# Nanobody variants against a PqqD family protein

The target was a PqqD family protein from Alphaproteobacteria.

Target sequence: MRGYTMDRFDPATLIASDPEVVGCTLGDGSALLNLRTNIYYSLNEVGSFVWNAVGEPVPFAHLVERVCTQFGAPAEVVESDLTHLVRKLDAAGLVQCTLQ

Starting nanobody, numbered sequentially rather than by an antibody scheme: EVQLVESGGGLVQPGGSLRLSCAASGRGFFFNLHAWYRQAPGKGRELVAGIDVNGRTNYADSVKGRFTISRDNAKNTLYLQMNSLRPEDTAVYYCAAAEPFTERRDPSGEGLWDYWGQGTLVTVSS

In silico complex, binder last:
């Protein structure tokens, strides 16, 4: 039983911001508006870094590496937390995740 | 889903020390913002100390130099070391956490914190 509900992404999965999402910097973080749903979101510093990094398509493995470098954190912790964050962004329609 | 459980409260004499712990369950501890709040009888809830994902800290003026917030990412635990305690520090202490990504529902800012603990009582009395 697991179909597509995994604890982590395939390392090659491309993650990119959805073009119908508008963002702006707000202090150390960001505010996002999903134009399809008119729902606002806020991101803390880590969330904002991730959002900016997916402004162009990026493989999940590279995103993990960039977060590890930026925040000085072990890969296994970052991979787990980043998977959770990207899934929430995807569920909110803010990113596109493509394995190809 | 994060659950937060505080511990370490109790009765202590003025000038004494206590260390509060906040055990977090669930995912995302490293990416979350964390804070301690307190509420004295008959008063509103106030921020005591906060710590961000980079380990940068902030403190209420009333506790600077006496209290230290820290976190242990391996144990998913937030700490508040309280030294030189005073009667006015008597309160219920709560830990709070905010996820890196939050749907905005309330412009007031009270909605910043996604999870709260149940609180632990600290009484400073001679």
């Amino acid at each position: 039983m697991r179909g597509y509900t995994m604890d982590r992404f395939d390392p090659a999965t491309l993650i990119a911001s959805d073009p119908e999402v508008v963002g702006c910097t707000l202090g150390d973080g960001s505010a996002l508006l999903n134009l399809r749903t008119n729902i606002y979101y806020s991101l803390n510093e880590v969330g904002s870094f991730v959002w900016n990094a997916v402004g162009e398509p990026v493989p999940f493995a590279h995103l993990v590496e960039r977060v590890c470098t930026q925040f000085g954190a072990p890969a296994e912790v970052v991979e787990s937390d980043l998977t959770h964050l990207v899934r929430k962004l995807d569920a909110a329609g803010l990113v596109q995740c493509t394995l190809q | 889903e994060v659950q937060l459980v505080e511990s370490g409260g109790g009765l202590v004499q003025p000038g004494g020390s206590l260390r509060l712990s906040c055990a977090a369950s669930g995912r995302g501890f490293f990416f979350n913002l964390h804070a301690w709040y307190r509420q004295a009888p008959g008063k509103g809830r106030e921020l005591v100390a906060g710590i961000d994902v980079n380990g940068r800290t902030n403190y209420a003026d009333s506790v600077k130099g006496r209290f230290t917030i820290s976190r242990d990412n391996a144990k998913n635990t937030l700490y508040l070391q309280m030294n030189s305690l005073r009667p006015e520090d008597t309160a219920v202490y709560y830990c709070a956490a905010a996820e890196p990504f939050t749907e905005r529902r309330d412009p007031s800012g009270e909605g910043l914190w996604d999870y709260w603990g149940q609180g632990t009582l600290v009484t400073v009395s001679s």

Every structure and binding outcome described here was predicted by computation, and none was measured.

## Variant 1: E103R

The binder's E103, in CDR3, lay against the target's strand residues I39 and Y41. Reversing its charge with arginine left predicted binding about the same, and the starting design remained the baseline. The variant could not be placed reliably on the target, so the arginine's contacts were unknown.

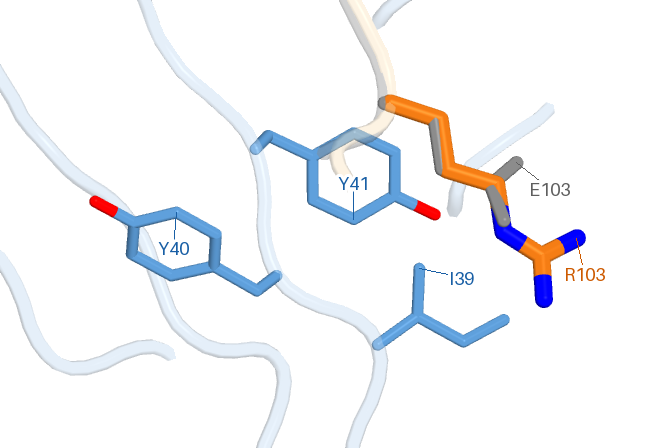
E103R near target I39, Y40 and Y41, with the old side chain in gray, the new one in orange and target residues in blue. These views use one predicted model apiece and draw its polar contacts as dashes; the text counts only contacts that most of the models share.

## Variant 2: F29N/F101Q

Two binder phenylalanines became polar amides. F29 in CDR1 only grazed target D81, whereas F101 in CDR3 sat among target Y41, L43, L85, K88, L89, A92 and L94. The variant was predicted to bind worse and was dropped. No dependable pose emerged. Removing a ring from that largely hydrophobic pocket was a plausible cause, although the replacements were not separated.

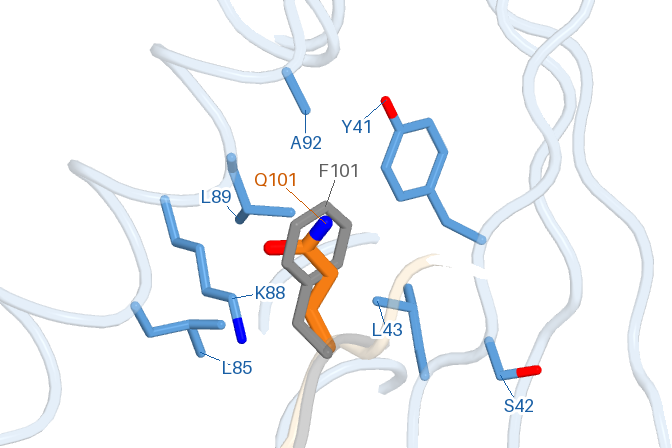
F101Q among target Y41, L43, L85, K88, L89 and A92.

## Variant 3: N54R

N54 in CDR2 hydrogen-bonded to target E45 and rested on target F71. Arginine here was predicted to improve binding, and this variant became the baseline. R54 packed against both residues, formed a salt bridge with E45 and hydrogen-bonded to the backbone of target Q70. Its length and positive charge probably suited a site where an acid lies beside an aromatic ring.

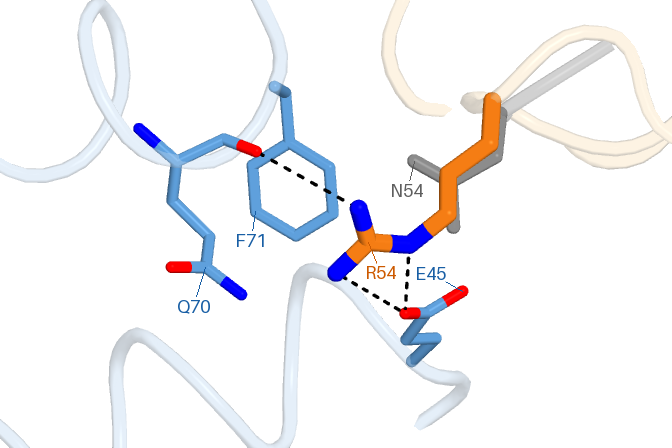
N54R beside target E45, Q70 and F71.

## Variant 4: R54E

Glutamate replaced the new R54, which contacted target E45, Q70 and F71. Predicted binding was weaker, so arginine stayed. The modelled complex was too uncertain to interpret, but an acid could not keep the salt bridge and would likely repel E45.

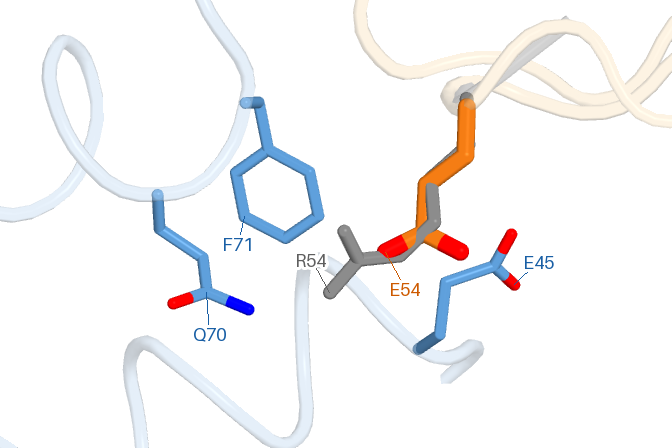
R54E with target E45, Q70 and F71.

## Variant 5: F31Y

F31 in CDR1 packed among the target's helical residues V46, V67, D81, L82 and L85, while its backbone hydrogen-bonded to target N44 and D81. Tyrosine was predicted to impair binding severely and was rejected. There was no trustworthy pose to inspect. Since tyrosine adds only a hydroxyl, the pocket may have lacked room or a polar partner for that group.

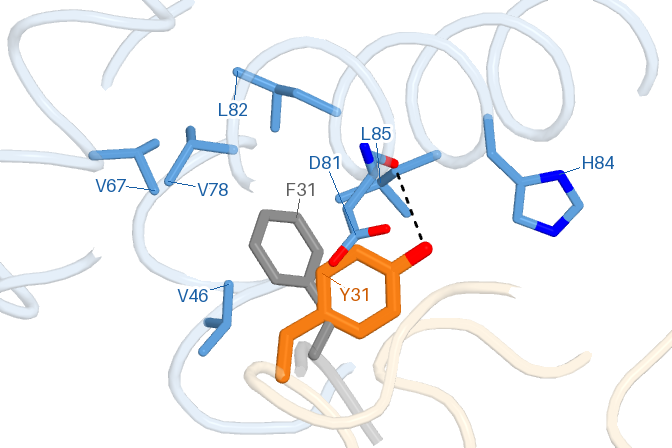
F31Y among target V46, V67, D81, L82 and L85.

## Variant 6: R56F/R104K

Two binder arginines were replaced. R56 in CDR2 formed salt bridges with target D28 and E45, and R104 in CDR3 lay along target Y40, Y41 and S42, pairing backbones with Y40. The combination was expected to reduce affinity and was not kept.

F56 found no lasting contact, while K104 held the backbone bond but lost Y41. New contacts from binder T102 to target S42 and binder P107 to target Y40 did not compensate. The lost salt bridges may have mattered, though neither replacement was tested alone.

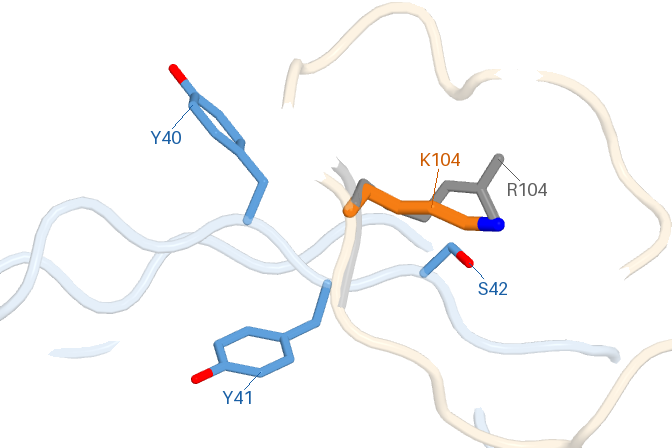
R104K along target Y40, Y41 and S42.

## Variant 7: F31V/F101P

Valine replaced binder F31, which sat by target V46 and V67, and proline replaced binder F101, which sat by target L43 and L89. The variant was predicted to bind far worse and was discarded. Its placement was unresolved, but removing both rings presumably left both hydrophobic pockets underfilled. Proline may also have distorted CDR3.

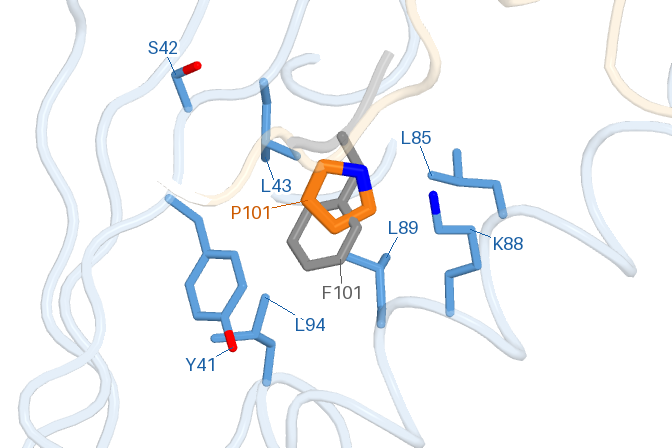
F101P among target Y41, L43, L85, K88, L89 and L94.

## Variant 8: F30R/R104I

Arginine replaced F30 in CDR1, which touched target A73 and V77 and made a backbone hydrogen bond to target D81. Isoleucine replaced R104 on the target's Y40–S42 strand. Predicted binding was stronger, and both replacements entered the baseline.

R30 packed on A73 and hydrogen-bonded to the backbone of target G72. I104 preserved the strand contacts, as might suit a β-branched residue. Binder F31 also shifted, gaining target F71, A73 and V78 while losing L82, L85 and its backbone bond to D81. The benefit could have come from either replacement, perhaps through this repacking.

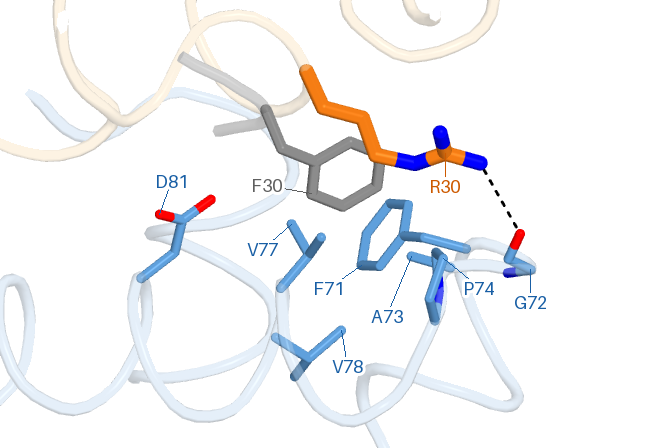
F30R near target G72, A73, V77 and D81.

## Variant 9: F101T

Binder F101 filled the pocket around target L43 and L89, and now also made a backbone hydrogen bond to target K88. Threonine was predicted to impair binding, so phenylalanine was retained. T101 kept that bond and touched target Y41, L43 and L89, but no longer packed on L85, K88, A92 or L94. It was probably too small to span the pocket.

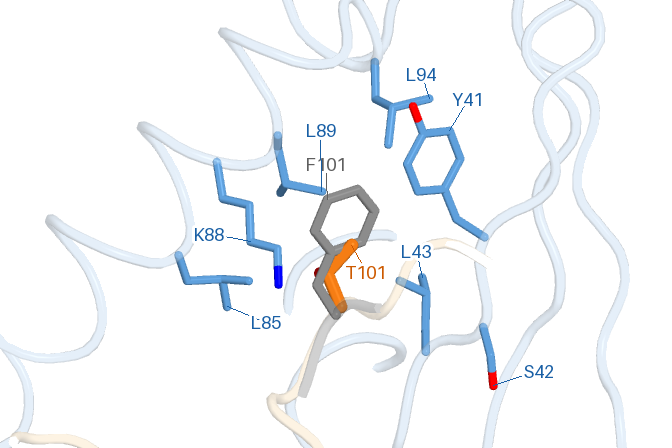
F101T among target Y41, L43, L85, K88, L89 and L94.

## Variant 10: E99T

E99 in CDR3 formed a salt bridge with K88 and a hydrogen bond with H84, both on a target helix. With threonine there, the nanobody was predicted to bind worse, and the baseline stood. T99 merely brushed target N44 and K88. Hydrogen bonds from binder R27 to H84 and binder F101 to K88 also vanished, suggesting that the glutamate supported a wider polar network.

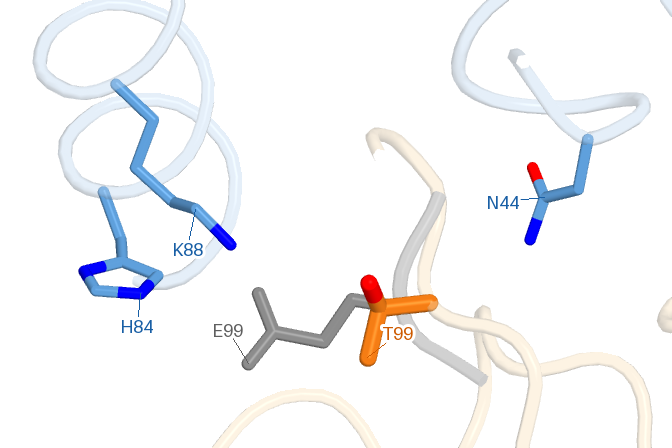
E99T near target N44, H84 and K88.

## Variant 11: G28N

G28 in CDR1 made only marginal contact with target D81 in this baseline. Asparagine was expected to reduce affinity and was not adopted. N28 packed against D81, but binder R30 lost its hydrogen bond to target G72. The loop may have needed glycine's flexibility more than an added contact.

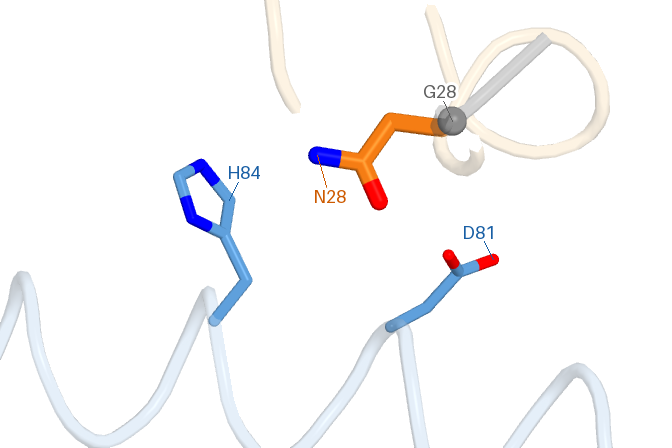
G28N beside target D81 and H84.

## Variant 12: E99F

Phenylalanine replaced binder E99, the polar partner of target H84 and K88. Predicted binding weakened, and glutamate stayed. F99 lay against target H84, L85 and K88 but could form neither the salt bridge nor the hydrogen bond. Binder R27 also lost its bond to H84, and binder F31 lost target F71 and A73. Together with E99T, this suggested that the site favored charge pairing over nonpolar bulk.

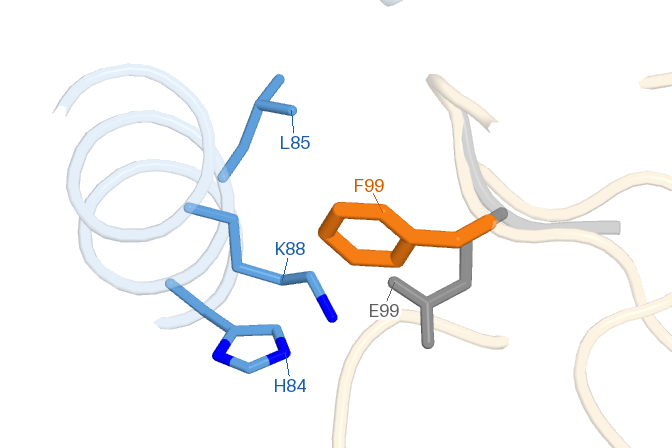
E99F against target H84, L85 and K88.

## Variant 13: L33D

L33 in CDR1 rested on the target's loop residue N44. Aspartate was expected to enhance affinity and was carried into the baseline. D33 still touched N44, and binder P100 gained contact with target L85. That contact had also appeared in weaker variants, so the contacts did not explain the gain. A small polar residue may simply have been a better neighbor for asparagine.

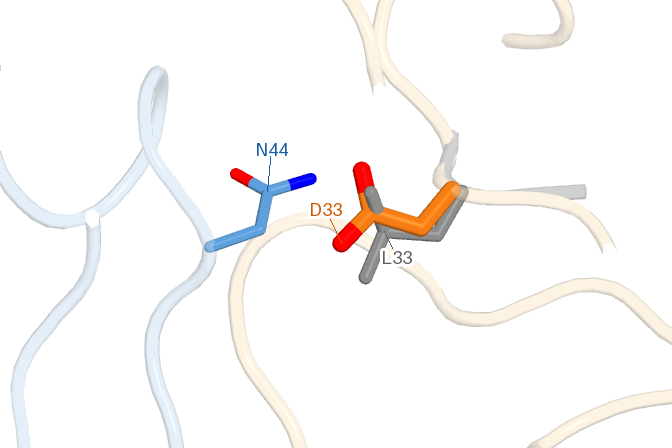
L33D beside target N44.

## Variant 14: L112D

L112 in CDR3 scarcely reached target S42. Replacing it with aspartate made no appreciable difference to predicted binding, and the baseline kept leucine. D112 had no persistent target contact, consistent with a peripheral position.

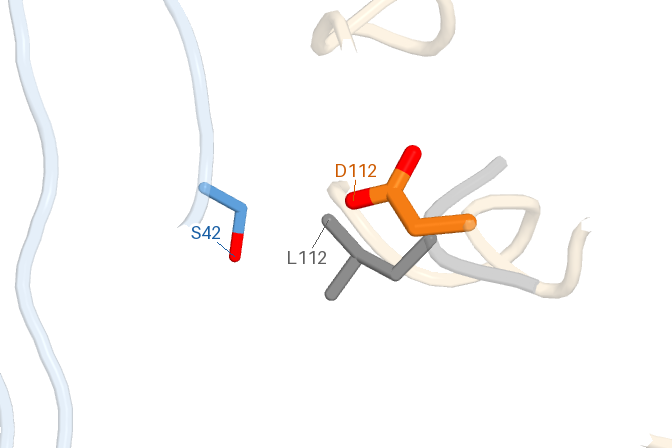
L112D near target S42.

## Variant 15: F31P

Binder F31 now nestled among target V46, V67, F71, A73, V78 and D81, with its backbone bonded to target N44. The proline variant was predicted to bind worse and was set aside. P31 kept the N44 bond but packed only on D81, its compact ring apparently unable to reach the hydrophobic residues.

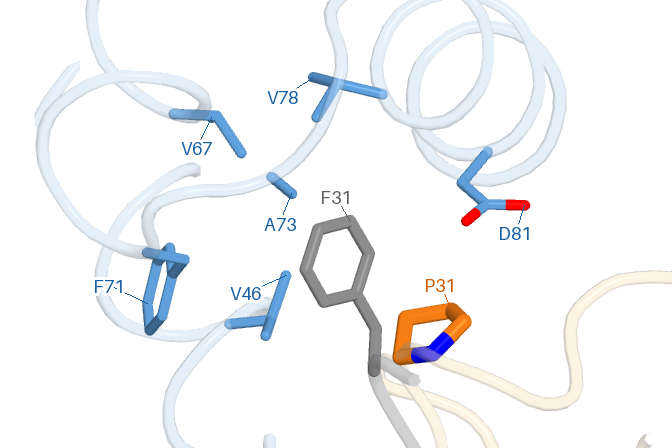
F31P among target V46, V67, F71, A73, V78 and D81.

## Variant 16: R30Y/E103P

Tyrosine replaced binder R30, which by now touched only target A73, and proline replaced binder E103, which lay on target I39 and Y41. The pair was predicted to impair binding, and neither was kept.

Y30 spread over target A73, P74 and V77, and binder G28 gained a backbone bond to target D81, while P103 lost I39. Proline may have fitted poorly in the strand-pairing stretch of CDR3, but its effect could not be separated from that of tyrosine.

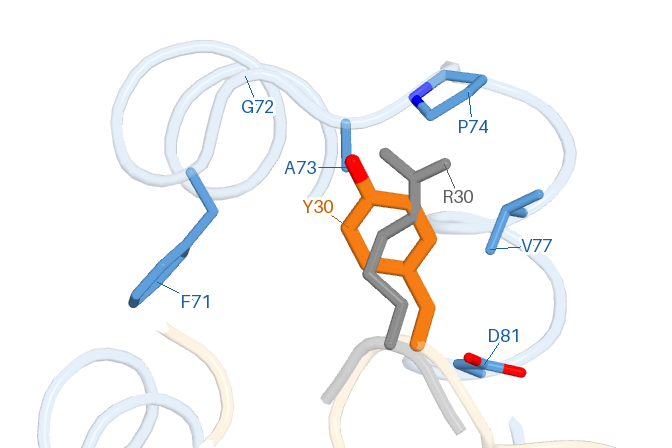
R30Y near target A73, P74, V77 and D81.

## Variant 17: V53Y/F101L

V53 in CDR2, which touched target V46, became tyrosine. Binder F101, in the pocket between target Y41 and the L85–A92 helix, became leucine. Predicted binding was weaker, leaving the baseline unchanged.

Y53 kept V46, added packing on target E45 and F71, and hydrogen-bonded to E45. L101 lost L85 and A92, and binder R30 and F31 both lost target A73. Either an underfilled pocket or displacement of CDR1 by the tyrosine could have been responsible.

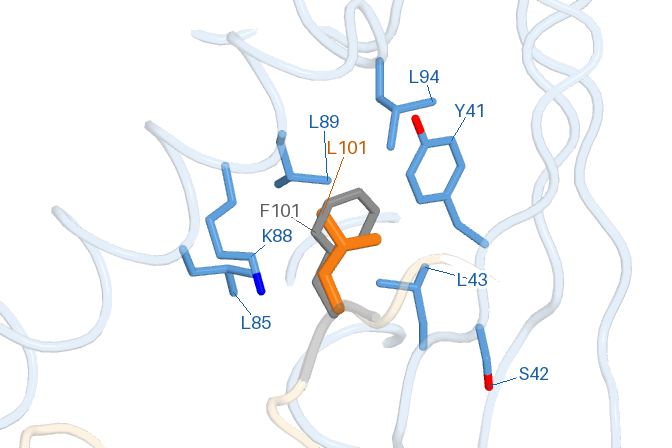
F101L among target Y41, L43, L85, K88, L89 and L94.

## Variant 18: F31Y/P100H

Tyrosine replaced binder F31 in the pocket lined by target V46, V67, F71, A73 and V78. Histidine replaced P100 in CDR3, which paired backbones with target N44 and packed on N44 and L85. The variant was predicted to bind far worse and was rejected.

Both new residues kept their backbone bonds to N44, but Y31 packed only on target V46 and D81. H100 touched V46 and L85, and binder R54 lost F71. Poor seating of the tyrosine and loss of proline's rigidity were both possible causes.

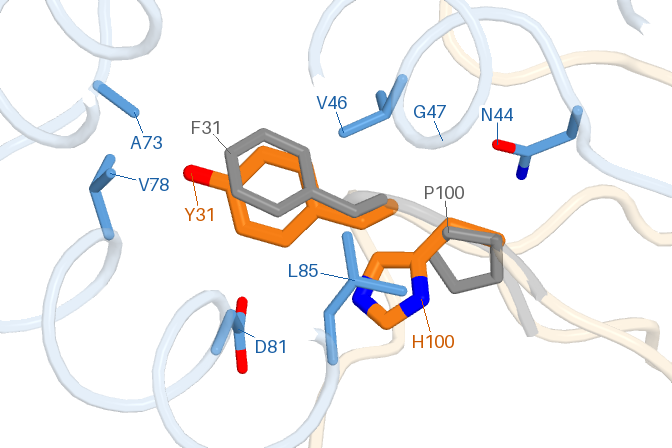
F31Y/P100H near target N44, V46, A73, V78, D81 and L85.

## Variant 19: F31Y

Tyrosine alone replaced binder F31 in the same pocket around target V67 and F71. This was expected to reduce affinity, and phenylalanine stayed. Y31 again kept its bond to target N44 and packed only on target V46 and D81, while binder R30 lost target A73 and binder R54 lost F71. The hydroxyl seemed enough to unseat the ring, and the larger loss in variant 18 suggested that P100H had added a penalty.

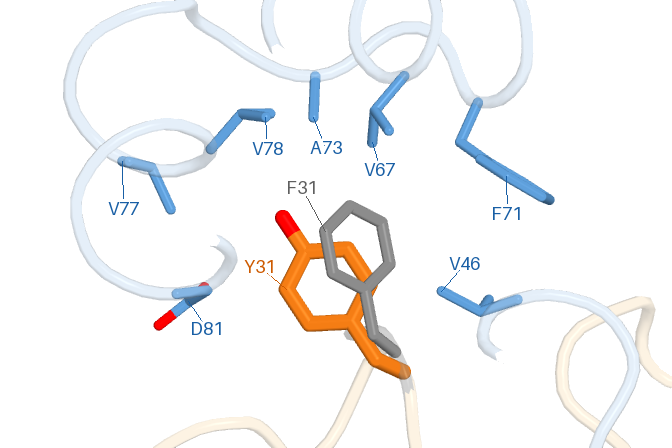
F31Y among target V46, V67, F71, A73, V78 and D81.

## The final design: F30R/L33D/N54R/R104I

The best design was variant 13, which was predicted to bind far better than the starting nanobody and had a confidently modelled interface.

Final sequence: EVQLVESGGGLVQPGGSLRLSCAASGRGFRFNDHAWYRQAPGKGRELVAGIDVRGRTNYADSVKGRFTISRDNAKNTLYLQMNSLRPEDTAVYYCAAAEPFTEIRDPSGEGLWDYWGQGTLVTVSS

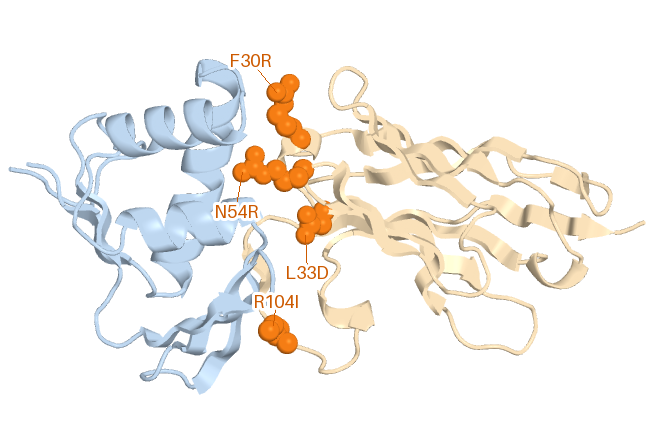
The final complex, with the target in pale blue, the binder in pale orange and the side chains of F30R/L33D/N54R/R104I as orange spheres.

## What the predictions favored

The predictions favored phenylalanine at binder positions 31 and 101, the first among target V46, V67, F71 and V78, and the second among target Y41, L43, L85, L89 and L94. Every variant that altered either was predicted to bind worse, so smaller or polar residues there, and tyrosine at 31, looked best avoided.

Complementary charge was favored around these anchors: arginine at 54 facing target E45, and glutamate at 99 facing target H84 and K88. An acid at 54 and the neutral residues tried at 99 were disfavored. Binder R56, bridging target D28 and E45, also looked worth keeping, although it was never changed alone.

Binder P100, T102 and I104 paired backbones with target N44, S42 and Y40, which argued for preserving the shape of that stretch. The predictions also preferred glycine to asparagine at 28 and aspartate to leucine at 33, and supported R30 and I104 only as a pair. Arginine at 103 and aspartate at 112 made little difference. Added contacts did not rescue predicted binding in variants that gave up an aromatic anchor or a salt bridge.